The target is an NADPH-dependent FMN reductase-like domain-containing protein from Cytophagales.

Target sequence: MNIAIISASIREGRETHKVSEELCRRLRKQENINPSLIDLKEYALPLFEALYSEENASEATSKLRRYLHEADAMIFVSPEYNGSYTAALKNMTDGFSKAHFSGKPIGVVSVSSGSLGGMRAAQLMQQLVLALRGYPIPQMLLVPDVDQKFSDEGELLDQAFGKNIALFLEQFLWFTEAITAKKQQEKELIS

Starting minibinder sequence: GFFDDLFAQLDSEPAQFAFFLFKKIFDQNNFDEDDPRVQEDFVDEVYEYADQYFPGFDSRDFRR

Predicted structure:
Amino acid sequence: MNIAIISASIREGRETHKVSEELCRRLRKQENINPSLIDLKEYALPLFEALYSEENASEATSKLRRYLHEADAMIFVSPEYNGSYTAALKNMTDGFSKAHFSGKPIGVVSVSSGSLGGMRAAQLMQQLVLALRGYPIPQMLLVPDVDQKFSDEGELLDQAFGKNIALFLEQFLWFTEAITAKKQQEKELIS
Amino acid sequence: GFFDDLFAQLDSEPAQFAFFLFKKIFDQNNFDEDDPRVQEDFVDEVYEYADQYFPGFDSRDFRR
């Protein structure tokens, strides 16, 4: 199964990307799971004015389009800025047609230096997933106290929090496997 | 406990709606409900949401 992890912080000194890397590292250990870490800082997507054209697309935009198209499921990872997810995440989801997201399981991960891990951002990302016609995962991952969660090298320091990550990934993969199996079953019935 | 006492003192529909929304998220995520910082931040989340999304609501009229 192909899983696109959207790392939606683009600022210098971002801690959110460490969360995205941890999710990717854990998913790479799973049999038959092929995660792709999509760092929006590296893609330099133009500010949305219209859907990104396939004609004369930059190499970066074409690569991102392939990852989104090929993904069986996605994870949105965003810090909470002004009670919401990032402008970068919104920009990416506005730039590609809903067909890239529709009918896919999409888990949400919010990140904050505060004690609750960005509850408003998490709630708004679930609404975004619904607007894209994705399948939101009821189990979200809220990452509190992020400035103290990871070493400078990106290692998880809060070992107890590893259980929260494991629960999120367990529920996300269970749902993704169910949807993927159903789509395969329908494909076989048609053929 | 803390959540029952908080809900009992909420006397507006916007704050009550925000409470239920965030209580569900809270319960899924292994937060320490006895930590005073967590409790204070939860109250802030409830009122920040109500302030942001309900026209005419101002949490300063209801807090303290």

All structures here are computer models, and the binding outcomes are predicted from them rather than measured.

## Mutant 1

What does Asn30Ser + Asp41Val + Phe42Met do to the starting binder?

Computed binding goes down sharply, and no reliable bound arrangement emerges. Originally, loop residue Asn30 hydrogen-bonds to target Asn164. In helix 3, Asp41 hydrogen-bonds to target Ser115 and, like Phe42, rests against target Leu116. Valine's side chain cannot form hydrogen bonds, which may matter, but the three effects cannot be separated.

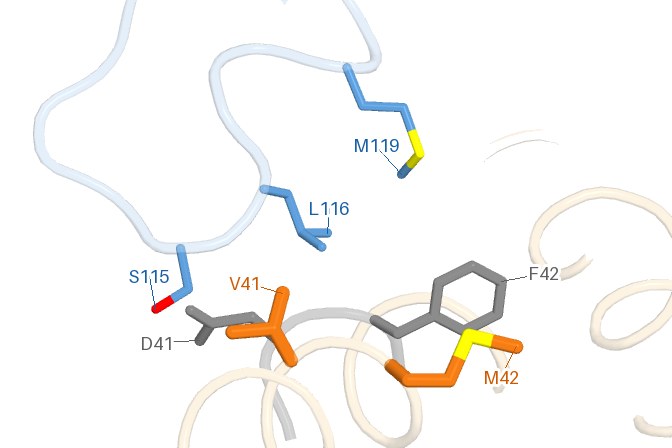
Asp41Val and Phe42Met near target Ser115, Leu116 and Met119, with old side chains gray, new ones orange and target residues blue. Here and below, any dashes link polar atoms that lie close in one sampled model; the discussion ignores those that don't recur across predictions.

## Mutant 2

How does Asp5Glu in helix 1 compare?

Computed binding is essentially unchanged. Both side chains are acidic and neither keeps contact with the target. The starting design remains the current lead.

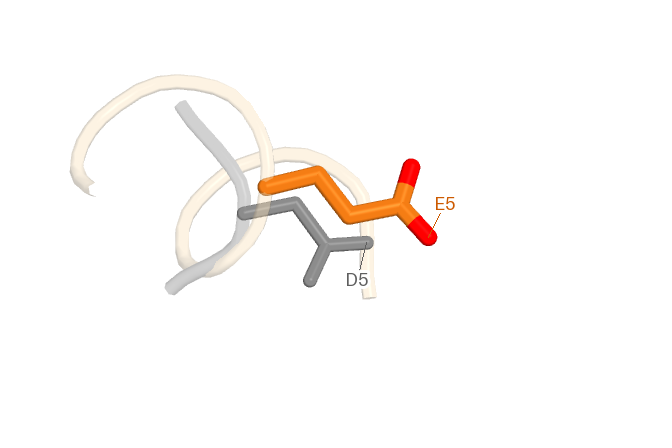
Asp5Glu, with no target residue close enough to show.

## Mutant 3

What follows from Val38Ile + Glu48Leu + Tyr53Met in helix 3?

This mutant is predicted to stabilize the complex and becomes the current lead. Leu48 gives up glutamate's salt bridge to target Arg120 but still lies against that residue. Ile38, like valine, only grazes target Ser115 and Leu116, while Met53 loses tyrosine's faint contact with target Leu124.

Elsewhere, binder Gln28, Glu45 and Tyr49 gain contacts with target Gln139, Leu116 and Arg120, respectively. Closer packing may outweigh the lost salt bridge, though no single substitution can be credited.

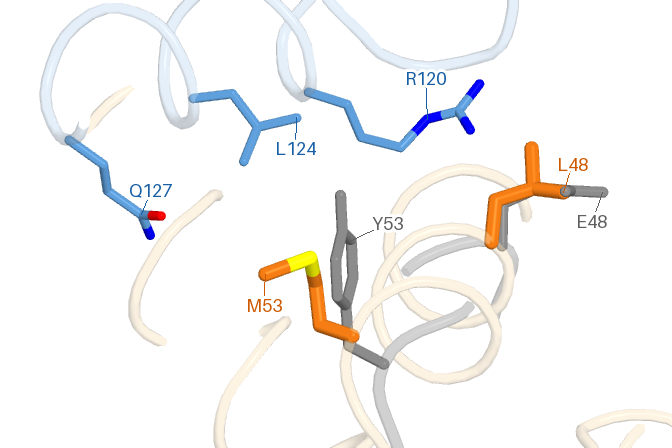
Glu48Leu and Tyr53Met with target Arg120, Leu124 and Gln127.

## Mutant 4

How does the current lead respond to Asp41Lys + Glu45Gln + Gln52Leu?

The predicted result is a strongly destabilized complex, with no dependable model of the interface. In the current lead, Asp41 hydrogen-bonds to target Ser115, Glu45 forms a salt bridge with target Arg120, and Gln52 hydrogen-bonds to that arginine and the target's Gly83 backbone.

Removing two negative charges and adding a positive one near an arginine could be costly, as could losing Gln52's amide. Any relief of repulsion between Glu45 and target Glu80 appears insufficient.

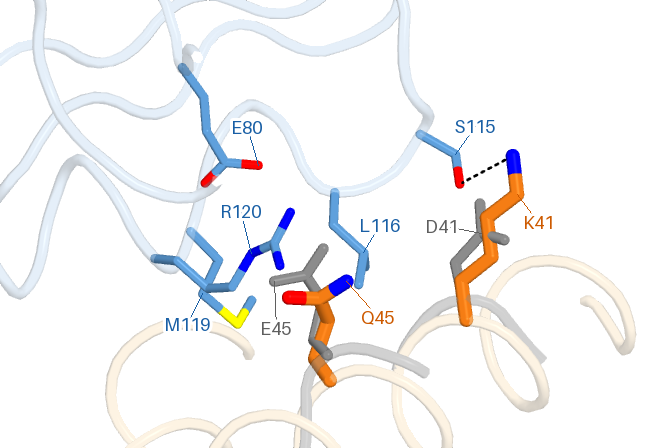
Glu45Gln and Asp41Lys with target Glu80, Ser115, Leu116, Met119 and Arg120.

## Mutant 5

What is the effect of Leu21His + Gln28Tyr + Leu48Trp?

Computed binding falls steeply, leaving the binder's placement uncertain. In the current lead's helix 2, Leu21 touches target Gln123, and Gln28 hydrogen-bonds to the backbone of target Pro138 and Met140. Leu48 meets target Arg120. Tyrosine may not reproduce the amide's bonds, and the three rings may fit poorly, but the cause is unresolved.

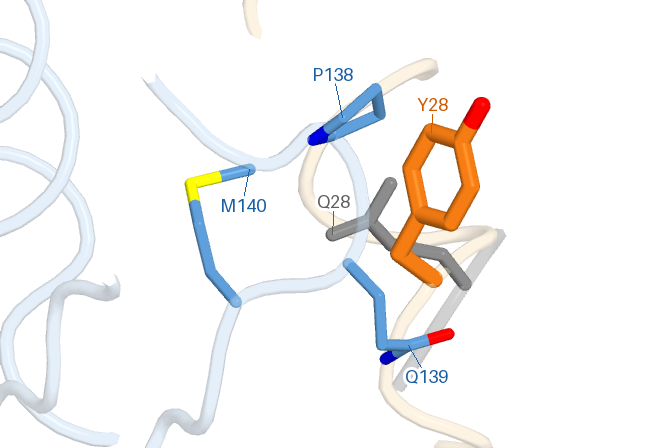
Gln28Tyr beside target Pro138, Gln139 and Met140.

## Mutant 6

What happens with Asn29Gln, in the loop after helix 2?

Computed binding goes up, making this the current lead. Asparagine lies against target Leu142 and hydrogen-bonds to its backbone. Glutamine keeps both interactions and adds a bond to the target's Met140 backbone, although the bond from the binder's backbone to target Asn164 disappears. The extra methylene probably lets the amide reach both backbone partners.

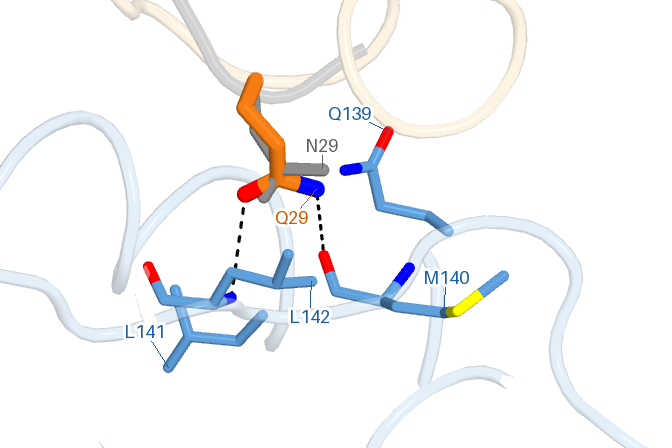
Asn29Gln alongside target Gln139, Met140, Leu141 and Leu142.

## Mutant 7

What comes of replacing two aromatic residues through Phe22Ala + Tyr49Met?

The pair is predicted to stabilize the complex, and this mutant becomes the current lead. Phe22 in helix 2 presses against target Met119 and Arg120, whereas alanine only skims Met119. Met49 in helix 3 preserves tyrosine's contact with Arg120, and binder Glu45 now also reaches Met119. Less bulk may let the helices settle better, but neither substitution is tested alone.

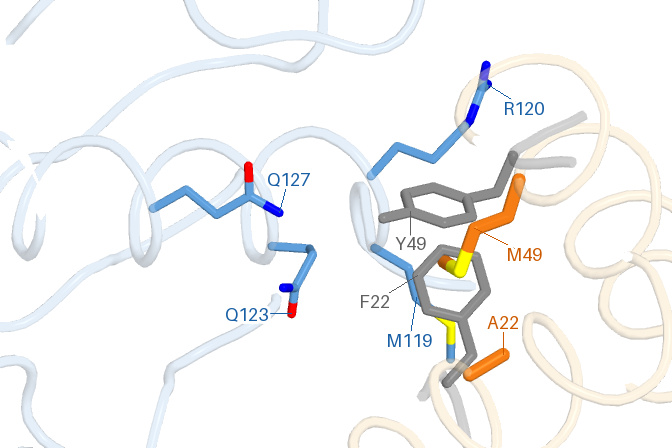
Tyr49Met and Phe22Ala with target Met119, Arg120, Gln123 and Gln127.

## Mutant 8

Where does Phe7Tyr + Phe17Gln + Phe26Ala leave the complex?

Predicted stability stays about level, so the current lead stands. Positions 7 and 17 make no lasting target contact before or after. Phe26 in helix 2 covers target Leu116 and Met119, while alanine merely brushes Met119. Binder Phe31 gains contact with Met119 but leaves target Pro144, and Gln28 loses its backbone bond to target Gln139.

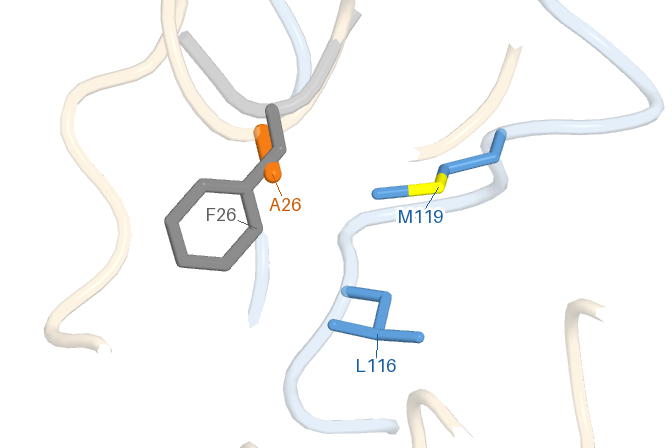
Phe26Ala near target Leu116 and Met119.

## Mutant 9

And what does Phe26Ala do alone?

Computed binding holds steady, and the substitution is not kept. The same contacts shift, and binder Ile25 also meets target Gln123. Neighboring hydrophobic side chains seem to compensate for the missing ring.

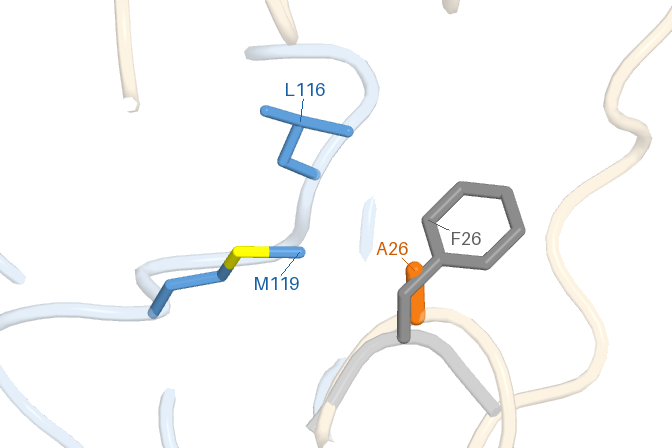
The single substitution Phe26Ala with target Leu116 and Met119.

## Mutant 10

How does the binder fare with Asp34Asn + Asp61Leu?

No real change in binding is predicted, and the current lead stays. Neither loop position engages the target, with or without its charge. Binder Met49 gains contact with target Met119, and Gln52 shifts its packing from target Gly83 to Arg120, to no apparent benefit.

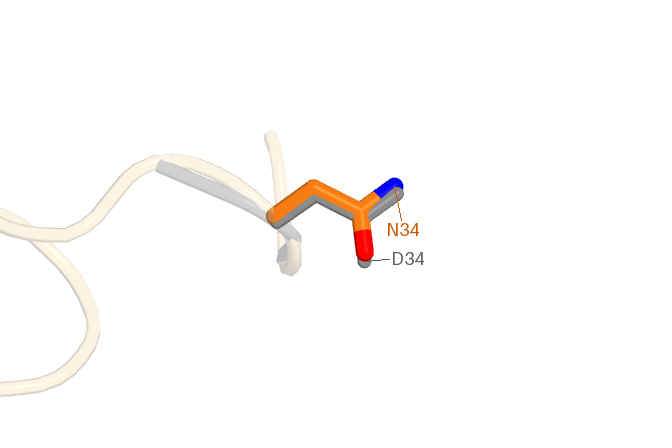
Asp34Asn, with no target residue near enough to draw.

## Mutant 11

What does Ala15Leu + Gln16Lys + Phe62Tyr bring?

Computed binding is much the same, so none is carried forward. Positions 15 and 16 in helix 2 and loop position 62 stay off the interface, which probably explains their tolerance.

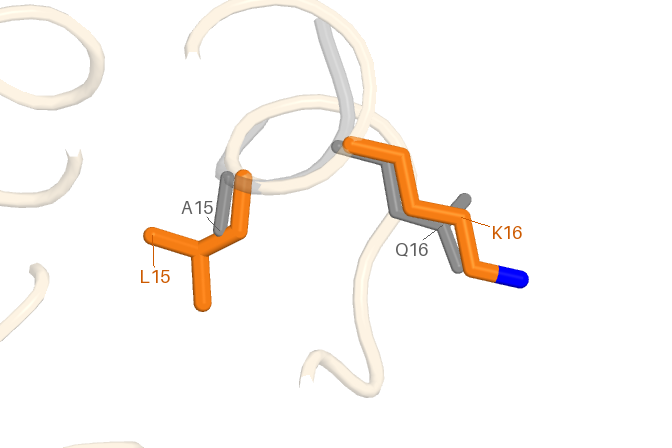
Ala15Leu and Gln16Lys, with no target residue in drawing range.

## Mutant 12

How does Asp34Asn behave by itself?

It is predicted to be neutral and is set aside. Neither the acid nor the amide has a consistent target partner, in keeping with mutant 10.

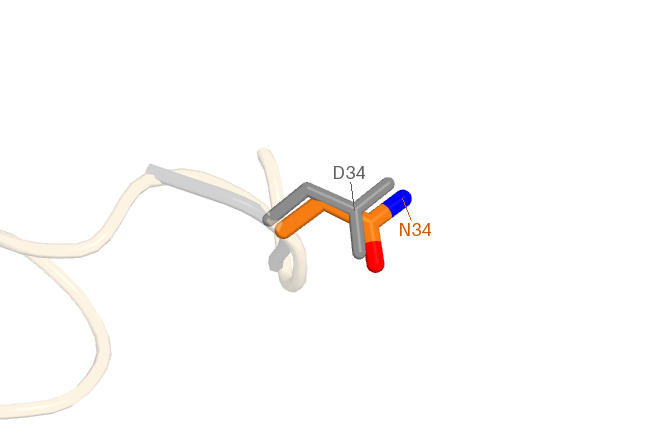
Asp34Asn alone, with no nearby target residue to display.

## Mutant 13

What results from Gln16Lys + Asn30Gly?

Computed binding hardly moves, and the current lead is retained. Position 16 remains out of contact, and glycine loses Asn30's contact with target Asn164. The backbone of binder Gln29 bonds to Asn164 instead, Phe31 reaches target Met119, and Gln28 loses its backbone bond to target Gln139. These exchanges may roughly cancel.

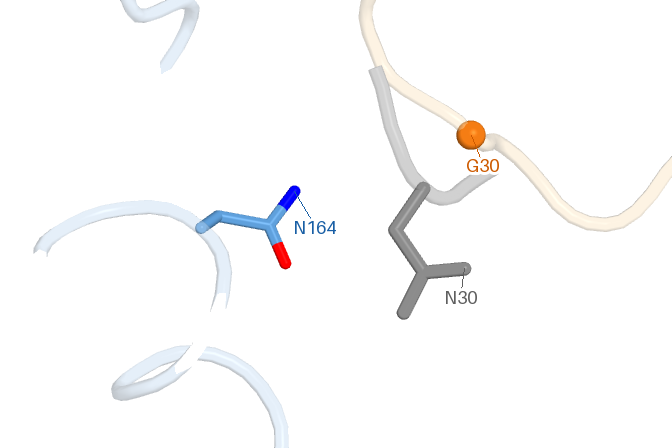
Asn30Gly near target Asn164.

## Mutant 14

What does Phe17Gln do on its own?

The complex is predicted to be about as stable, so the current lead remains. Neither side chain holds a target contact. Binder Met49 picks up target Met119 while Arg37 slips away from target Ser115, with no evident net effect.

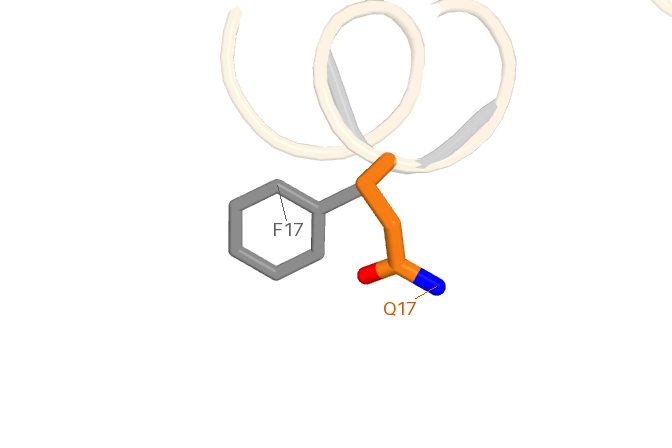
Phe17Gln, with no target residue close enough to appear.

## Mutant 15

What happens with Asn30Ser + Phe31Leu + Ile38Leu?

This combination is predicted to destabilize the complex greatly and is dropped. Phe31's ring spans target Leu116 and Pro144, whereas leucine only lightly meets target Ser115 and Leu116. Leu38 sits more firmly against Ser115 than isoleucine does. Ser30 loses target Asn164, which bonds to binder Gln29's backbone instead.

Glycine at position 30 loses the same contact without a predicted penalty, so the missing ring is a plausible cause. However, Asn30Ser also appears in mutant 1, and neither it nor Ile38Leu can be excluded.

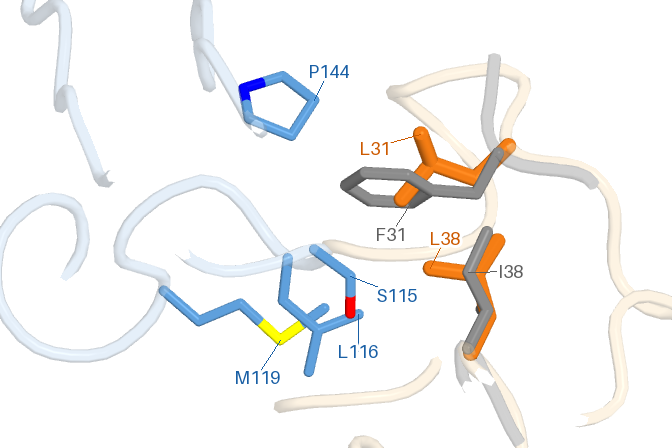
Phe31Leu and Ile38Leu with target Ser115, Leu116, Met119 and Pro144.

## The design and its target

Mutant 7 is the best overall, with computed binding far above the starting design's. It carries Phe22Ala + Asn29Gln + Val38Ile + Glu48Leu + Tyr49Met + Tyr53Met.

Final sequence: GFFDDLFAQLDSEPAQFAFFLAKKIFDQQNFDEDDPRIQEDFVDEVYLMADQMFPGFDSRDFRR

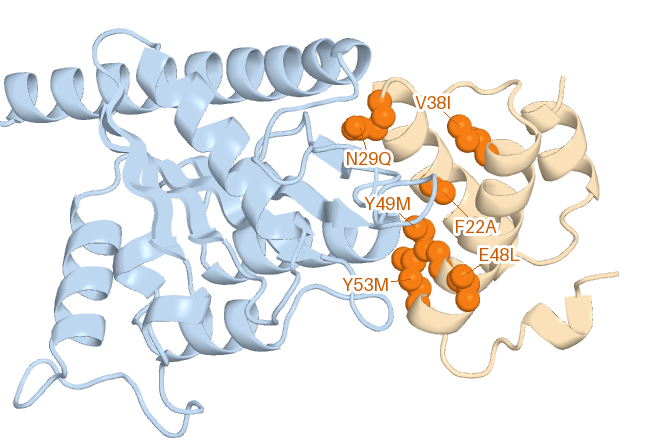
The final complex, with the target pale blue, the binder pale orange and side chains changed from the start as orange spheres.

The predictions favor glutamines at binder positions 28 and 29, bonding to the target backbone at Pro138, Met140 and Leu142. Hydrophobic Leu21, Ile25, Phe31 and Phe42 cover the target surface formed by Leu116, Met119, Gln123, Met140, Leu142 and Pro144. Binder Phe26 contributes but can shrink to alanine.

In helix 3, the favored design pairs Arg37 with target Asp145 and Asp41 with target Ser115. It surrounds target Arg120 with acidic Glu45, polar Gln52 and nonpolar Leu48 and Met49, accompanied by a small residue at position 22.

The predictions discourage removing the acids at 41 and 45 or the amide at 52, introducing rings at 21, 28 and 48, and shrinking Phe31, though each warning rests on combined substitutions. The changes tried at positions 5, 7, 15, 16, 17, 34, 61 and 62, all off the interface, offer no predicted gain.